# A nanobody against a PilZ domain-containing protein from Mesorhizobium

Target, a PilZ domain-containing protein from an unclassified Mesorhizobium (possibly one domain of it): MPEGAETRRDHRQRVLKRATIIISITSSEISCTMRNQHAGGAELKLPAETRIPTEFLLYVPVDGVAYRSVVRWRKNEKVGIQFTGVEPKPRLHYG

Starting nanobody, numbered sequentially along the chain: EVQLVESGGGTVQPGGSLRLSCEVSGTIFINYIDGWDRQAPGKQRELVATIFESGGTDYADSVKGRFAISRDKDKNTVYLEMNNLKPEDTAVYYCDVLRREGPGRIYDQSWGQGTQVTVSS

Structure prediction before any mutation:
């Protein structure tokens, strides 16, 4: 699937975004950055030693949504993911 | 609450250098990721640099190789070294943070007042 016109217009070159991996079973949250985003997936960067599950929810604040995600590949700090769905912004408690 | 104070901006000629500082104070928290955003006139705010808890870094393509983010945990201060500055780097620079208060809670990104960087001949 090609990147949408809105995505290309908003991010004509690769745009770095903050993202949070949410693992509901353990209630764990892992911070990462995201780039090379397209309709079907993206590339994440996080420390090489950080273990992550093969399926997780990825919250991207600037997009205002969370993506259901599946890991396609990993090389050290870089992780390729496939989006399998979209959910509303996760409920956050501002403290 | 978390308080952020950015400093170190100013006017420099193309090719010049600046070091920005962001002092983070307030509620005790667990640091996860710190960064710098910028917003140029007529443009959307963009993430420029980030530093993970582990010390690893990531940069926007437009600044890679010219900017360096670092952190001094003893002073709870985040730095951005900006070298070989270009007119397109002109913007207000904001420190941002992502902090965890406790299990299941996170603060969204927080920004200070910003510090102006102007690159002009």
């Amino acid at each position: 699937m090609p990147e949408g016109a809105e995505t290309r217009r908003d991010h004509r070159q690769r745009v770095l975004k903050r993202a949070t991996i949410i693992i509901s079973i353990t209630s764990s949250e892992i911070s990462c950055t995201m780039r090379n985003q397209h309709a079907g997936g993206a590339e994440l960067k996080l420390p090489a030693e950080t273990r992550i599950p093969t399926e997780f929810l990825l919250y991207v604040p600037v997009d205002g949504v969370a993506y259901r995600s599946v890991v396609r590949w990993r090389k050290n700090e870089k992780v390729g993911i496939q989006f399998t769905g979209v959910e509303p912004k996760p409920r956050l408690h501002y403290g | 609450e978390v308080q952020l104070v950015e400093s170190g901006g100013g006017t420099v000629q193309p090719g010049g250098s600046l070091r920005l500082s962001c002092e983070v104070s307030g509620t005790i928290f667990i640091n996860y990721i710190d960064g710098w955003d910028r917003q140029a006139p007529g443009k959307q705010r963009e993430l420029v640099a980030t530093i993970f808890e582990s010390g690893g870094t990531d940069y926007a393509d437009s600044v890679k190789g010219r900017f360096a983010i670092s952190r001094d945990k003893d002073k709870n201060t985040v730095y951005l070294e900006m070298n070989n500055l270009k007119p397109e780097d002109t913007a207000v620079y904001y420190c941002d943070v992502l902090r965890r208060e406790g299990p299941g809670r996170i603060y969204d990104q927080s920004w200070g007042q910003g510090t102006q960087v102007t690159v002009s001949s």

The structures and binding effects described here were all predicted by computation rather than measured.

## Around target R18

The first candidate carried D96Y in the binder's CDR3, where the aspartate had formed a salt bridge with target R18. The mutation was predicted to stabilize the complex, and this became the running best. Y96 lay against R18 in a shifted pose. Binder F52, L98 and Y107 gained contacts with target S31, P61 and I22, respectively, while binder T50, R105 and I106 lost packing against target T33, H93 and L92. An aromatic ring offers arginine a broad surface to rest on, which may explain the gain, although the shift could also have contributed.

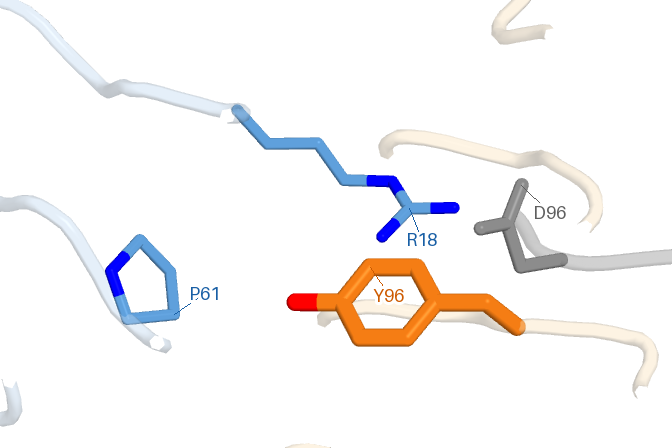
D96Y beside target R18 and P61, with the old side chain gray, the new one orange and target residues blue. Throughout, dashed lines are the polar contacts of just the one model drawn; some don't hold up in repeat predictions, and the text doesn't count them.

Next came I33Y/T50E. Binder I33 in CDR1 had rested against target R18 and S31, while T50 in CDR2 only grazed target R18 and T33. The pair came out far behind in the prediction and was dropped. No reliable pose emerged, so crowding by the tyrosine or burial of the glutamate's charge remained guesses.

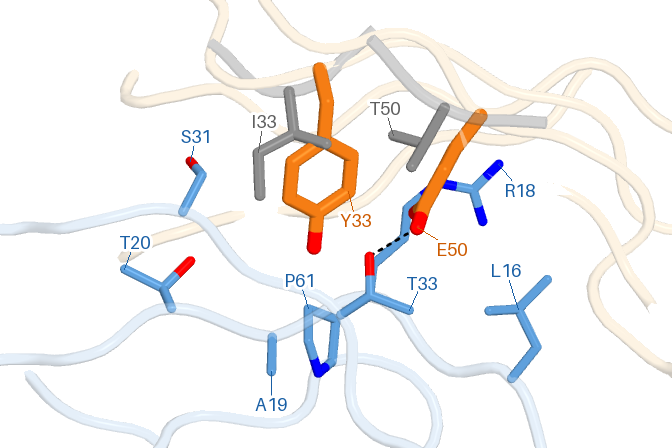
I33Y/T50E near target R18, S31 and T33.

## CDR3 and target E29 and Y94

In D34G/Y107T/D108R/Q109V, the CDR1 residue D34 had no steady partner on the target. In CDR3, Y107 had touched target I22, E29, Y59 and P90, with a hydrogen bond to E29 and a backbone hydrogen bond to target K89. Binder D108 had brushed K89, and Q109 had leaned on target P61.

This set was expected to enhance affinity and became the running best. The pose moved again: V109 settled against target Y94, which T107 and R108 only skimmed, and framework W111 reached target R18. Binder I33, L98 and R100 lost packing against target R18, P61 and E29, respectively. The new contacts may have outweighed the losses, but no single mutation could be credited.

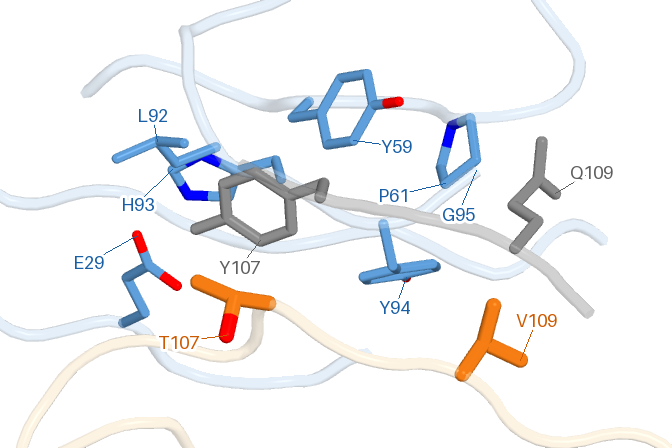
Y107T/Q109V among target residues including E29, Y59, P61 and Y94.

G104R/I106P changed two loosely engaged CDR3 residues: G104 had lightly touched target S27, S28 and E29, and I106 had grazed target E29 and H93. The prediction was beneficial, and both mutations joined the running best. R104 made only glancing contact with S27, while P106 sat against target Y94. Proline often pairs well with aromatic rings and also stiffens a loop. Either effect might have helped, though its share was not separated from the arginine's.

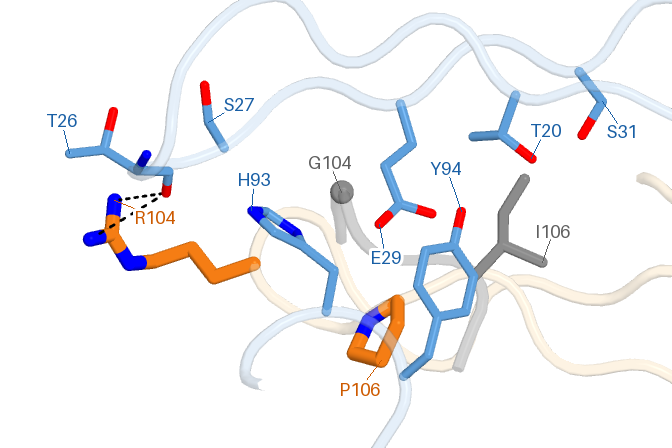
G104R/I106P near target S27, E29, H93 and Y94.

Y96N/R100Q replaced the ring lying on target R18 and the CDR3 arginine that hydrogen-bonded to the backbone of target E29. It was predicted to destabilize the complex greatly and was not kept. N96 formed a hydrogen bond to R18, and Q100 scarcely reached E29. Binder R104 gained packing against target S27, but P106 lost its hold on target Y94. A small polar group may be a poor substitute for a ring beside R18, although the changes further along the loop could matter as much.

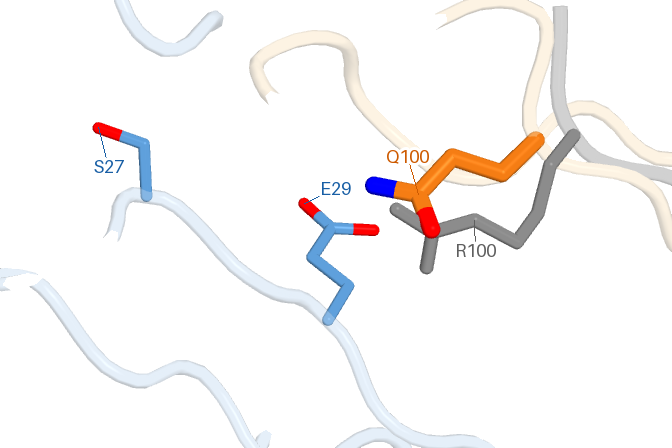
R100Q beside target S27 and E29.

## CDR2 along target C32 to P47, together with CDR3

S54A/D58E altered CDR2. S54 had touched target P47. D58 had nestled against target L16, T33 and K45, with a hydrogen bond to T33 and a salt bridge to target R35. The candidate was expected to hurt considerably, so the running best stood. The binder could not be placed with confidence. Glutamate keeps the charge but reaches further, which may have spoiled the fit, though S54A could also have been responsible.

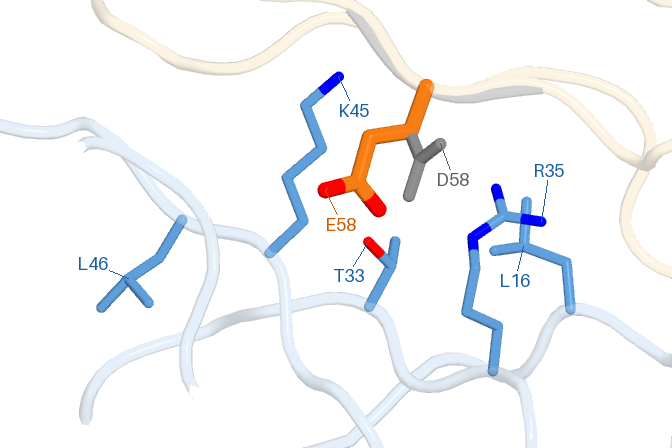
D58E overlaid on the earlier pose, near target L16, T33, R35 and K45.

I33K/F52W/Y96R/P106M spanned all three binder loops. I33 had by now only slight contact with target S31, F52 lay against target C32, L46 and P47, Y96 against target R18, and P106 against target Y94. The combination was predicted to be strongly deleterious and was set aside. It gave no dependable pose. An arginine facing R18 could be repelled, but any of the four mutations might have contributed.

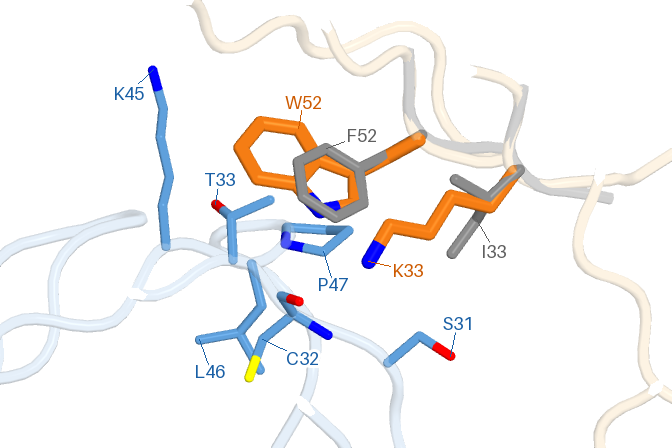
I33K/F52W superimposed on the earlier pose, with target S31, C32, L46 and P47.

D58N/P106D exchanged the aspartate bridging to target R35 for its neutral amide, and the proline on target Y94 for an acid. Predicted affinity fell sharply, and neither mutation was retained. With the pose uncertain, both the missing salt bridge and a charge beside the aromatic ring were plausible causes.

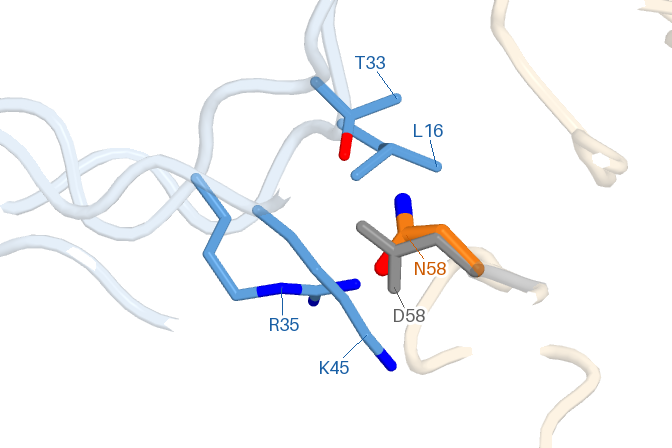
D58N placed on the earlier pose, beside target T33 and R35.

P106W alone put a large aromatic side chain where proline had met target Y94. It came out well behind the running best in the prediction, with no trustworthy pose. This single change suggested that the site needs proline's compact shape or backbone constraint more than extra hydrophobic surface.

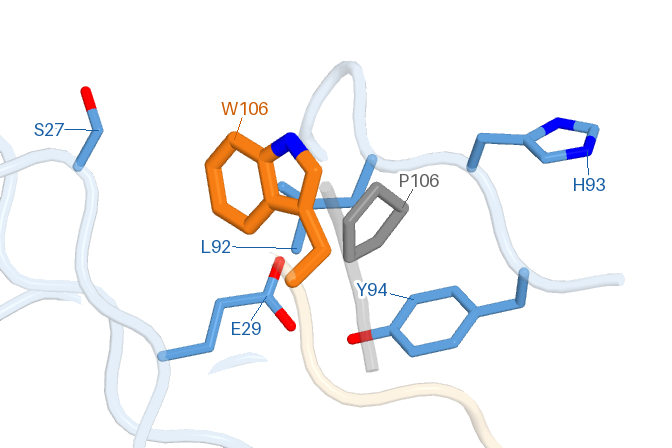
P106W near target E29, L92, H93 and Y94.

D58S/Y59H changed neighbouring binder residues that both engaged target R35, D58 through its salt bridge and Y59 through a backbone hydrogen bond. The pair was expected to reduce affinity markedly and was discarded. Its contacts could not be modelled reliably. Backbone bonds can often survive a side-chain swap, so the lost carboxylate seemed the likelier cause.

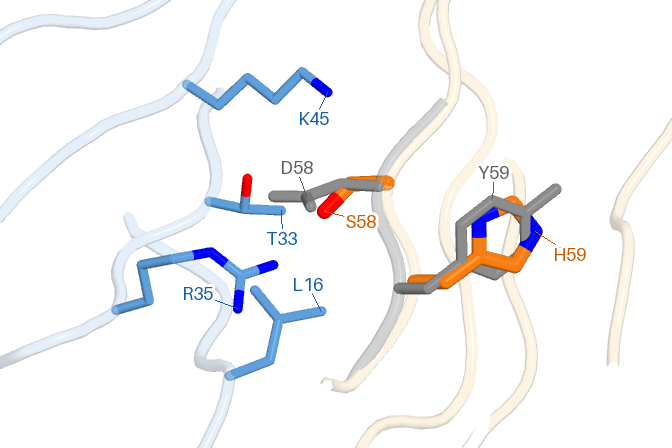
D58S/Y59H laid over the earlier pose, with target L16, T33, R35 and K45.

D58L, by itself, placed a branched hydrocarbon where the aspartate had bonded to target T33 and R35. A large destabilization was predicted, leaving the running best unchanged, and no convincing pose was found. Leucine's side chain can form neither a hydrogen bond nor a salt bridge, so packing alone was probably insufficient here.

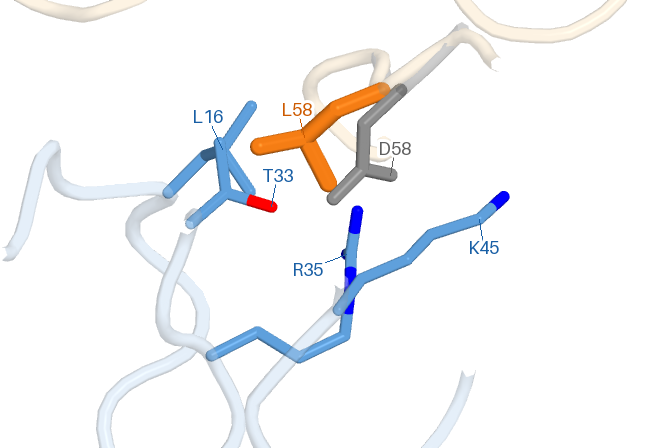
D58L on the earlier pose, among target L16, T33, R35 and K45.

F52W then appeared alone, enlarging the ring that rested on target C32, L46 and P47. It was expected to hurt badly and was not carried forward. The binding arrangement was unresolved, but the result suggested that being aromatic was not enough and that tryptophan was too bulky for this patch.

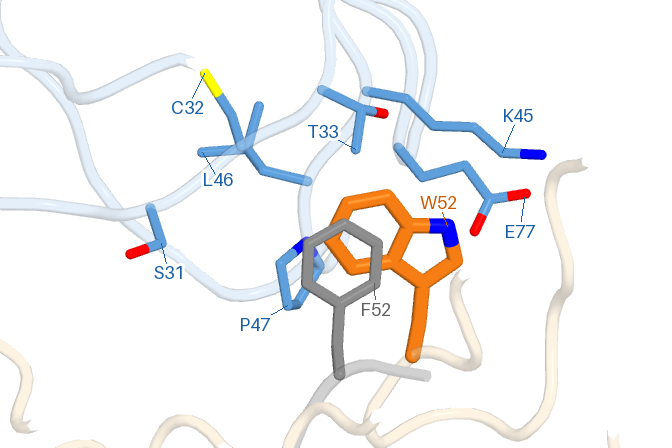
F52W near target C32, T33, L46 and P47.

F52H/D58R/L98Y/R100G changed that same phenylalanine and the aspartate paired with target R35. It also replaced binder L98, which now lay against target R18, and R100, which bonded to the backbone of target E29. The candidate fell far behind in the prediction and was dropped. There were no credible contacts to inspect. An arginine at binder position 58, close to target R35 and K45, was one likely liability among several.

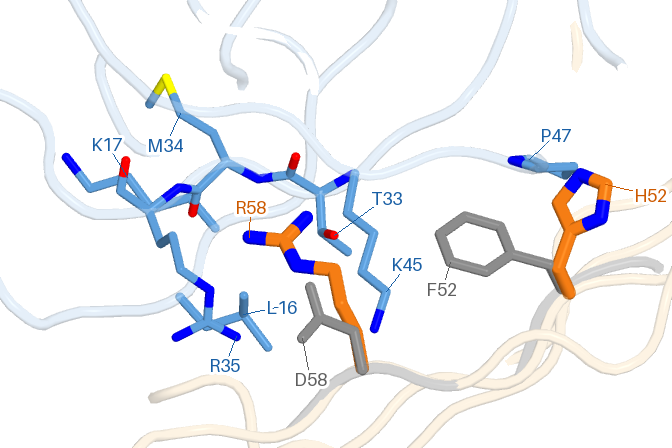
F52H/D58R overlaid on the earlier pose, near target T33, R35, K45 and P47.

F52K substituted a flexible, charged chain for the ring on target C32, L46 and P47. The mutation was predicted to be highly deleterious, and F52 stayed. Although no firm pose emerged, a largely nonpolar patch that prefers a medium-sized nonpolar ring would fit the lysine, histidine and tryptophan results alike.

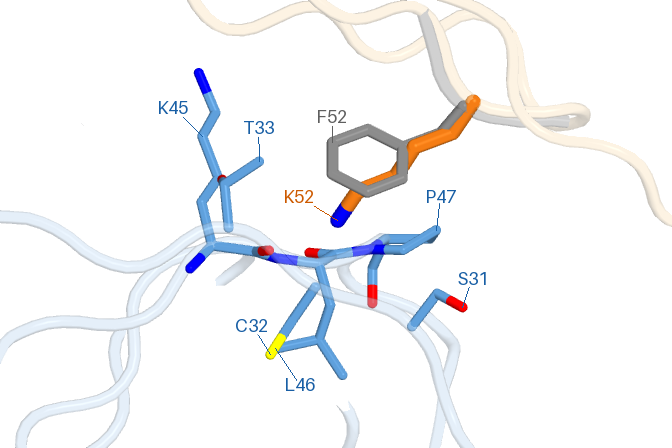
F52K set on the earlier pose, beside target C32, L46 and P47.

In D58N/Y96D/P106D/T107A, the first three binder residues had engaged target R35, R18 and Y94, respectively. T107 had made backbone and side-chain hydrogen bonds to target E29. Affinity was expected to drop steeply, and the running best was kept. The pose was undetermined, and with so many sites disturbed, no one mutation could be blamed.

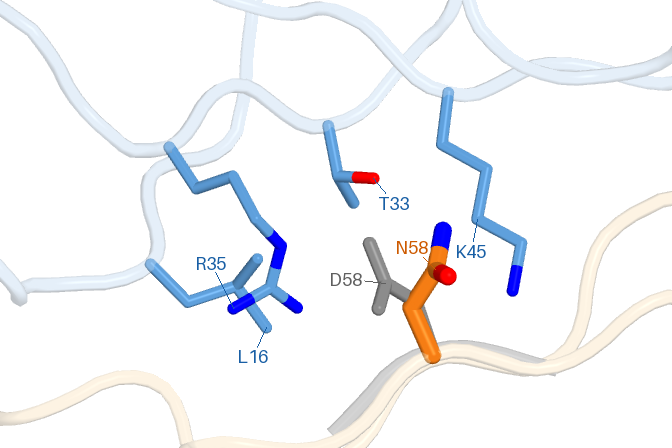
D58N superimposed on the earlier pose, near target T33, R35 and K45.

D58N/Y96D neutralized the partner of target R35 and returned the ring on target R18 to the starting aspartate, leaving binder P106 and T107 intact. It was predicted to destabilize the complex severely and was rejected. Again the binder had no reliable placement. Changes at positions 58 and 96 were thus sufficient for a large predicted loss, perhaps because they disturbed contacts with both arginines.

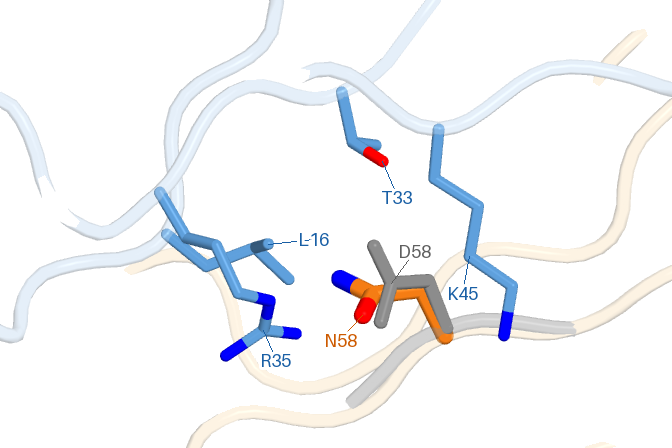
D58N laid onto the earlier pose, with target L16, T33, R35 and K45.

## The whole interface

The overall best was the fourth candidate, which had accumulated D34G/D96Y/G104R/I106P/Y107T/D108R/Q109V. It came out far ahead of the start in the prediction, with a confidently modelled interface.

Its sequence: EVQLVESGGGTVQPGGSLRLSCEVSGTIFINYIGGWDRQAPGKQRELVATIFESGGTDYADSVKGRFAISRDKDKNTVYLEMNNLKPEDTAVYYCYVLRREGPRRPTRVSWGQGTQVTVSS

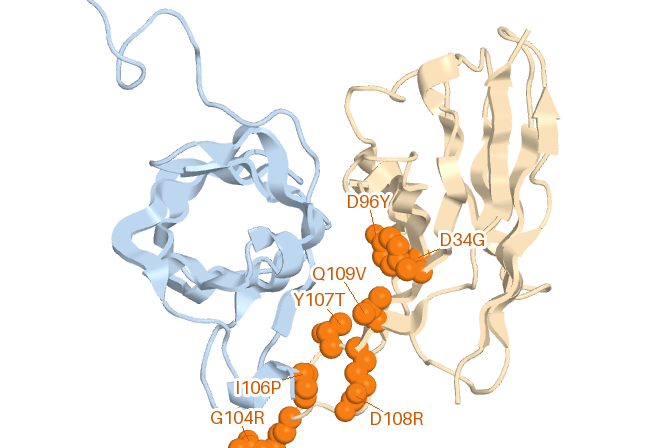
The final complex, with the target pale blue, the binder pale orange and side chains that differ from the start as orange spheres.

The predictions favored surrounding target R18 with the binder's nonpolar and aromatic L47, Y96, L98 and W111, while framework D37 supplied a salt bridge. At position 96, tyrosine was preferred to aspartate even though aspartate complemented the arginine's charge.

Target R35 appeared to want an acid. The favored design kept binder D58, which also bonded to target T33, and D61, which bridged to target R14 and R35. Binder T57 and Y59 added backbone hydrogen bonds to target K45 and R35. Nearby, phenylalanine at binder position 52 suited target C32, L46 and P47. In CDR3, the favored arrangement had a compact P106 on target Y94, with R100 and T107 hydrogen-bonding to target E29.

The predictions argued most directly against leucine at binder position 58, tryptophan or lysine at 52, and tryptophan at 106, each tested alone. Other replacements of D58, F52 and P106 were disfavored only in combinations, a weaker but consistent reason to keep the short acid, the phenyl ring and the proline.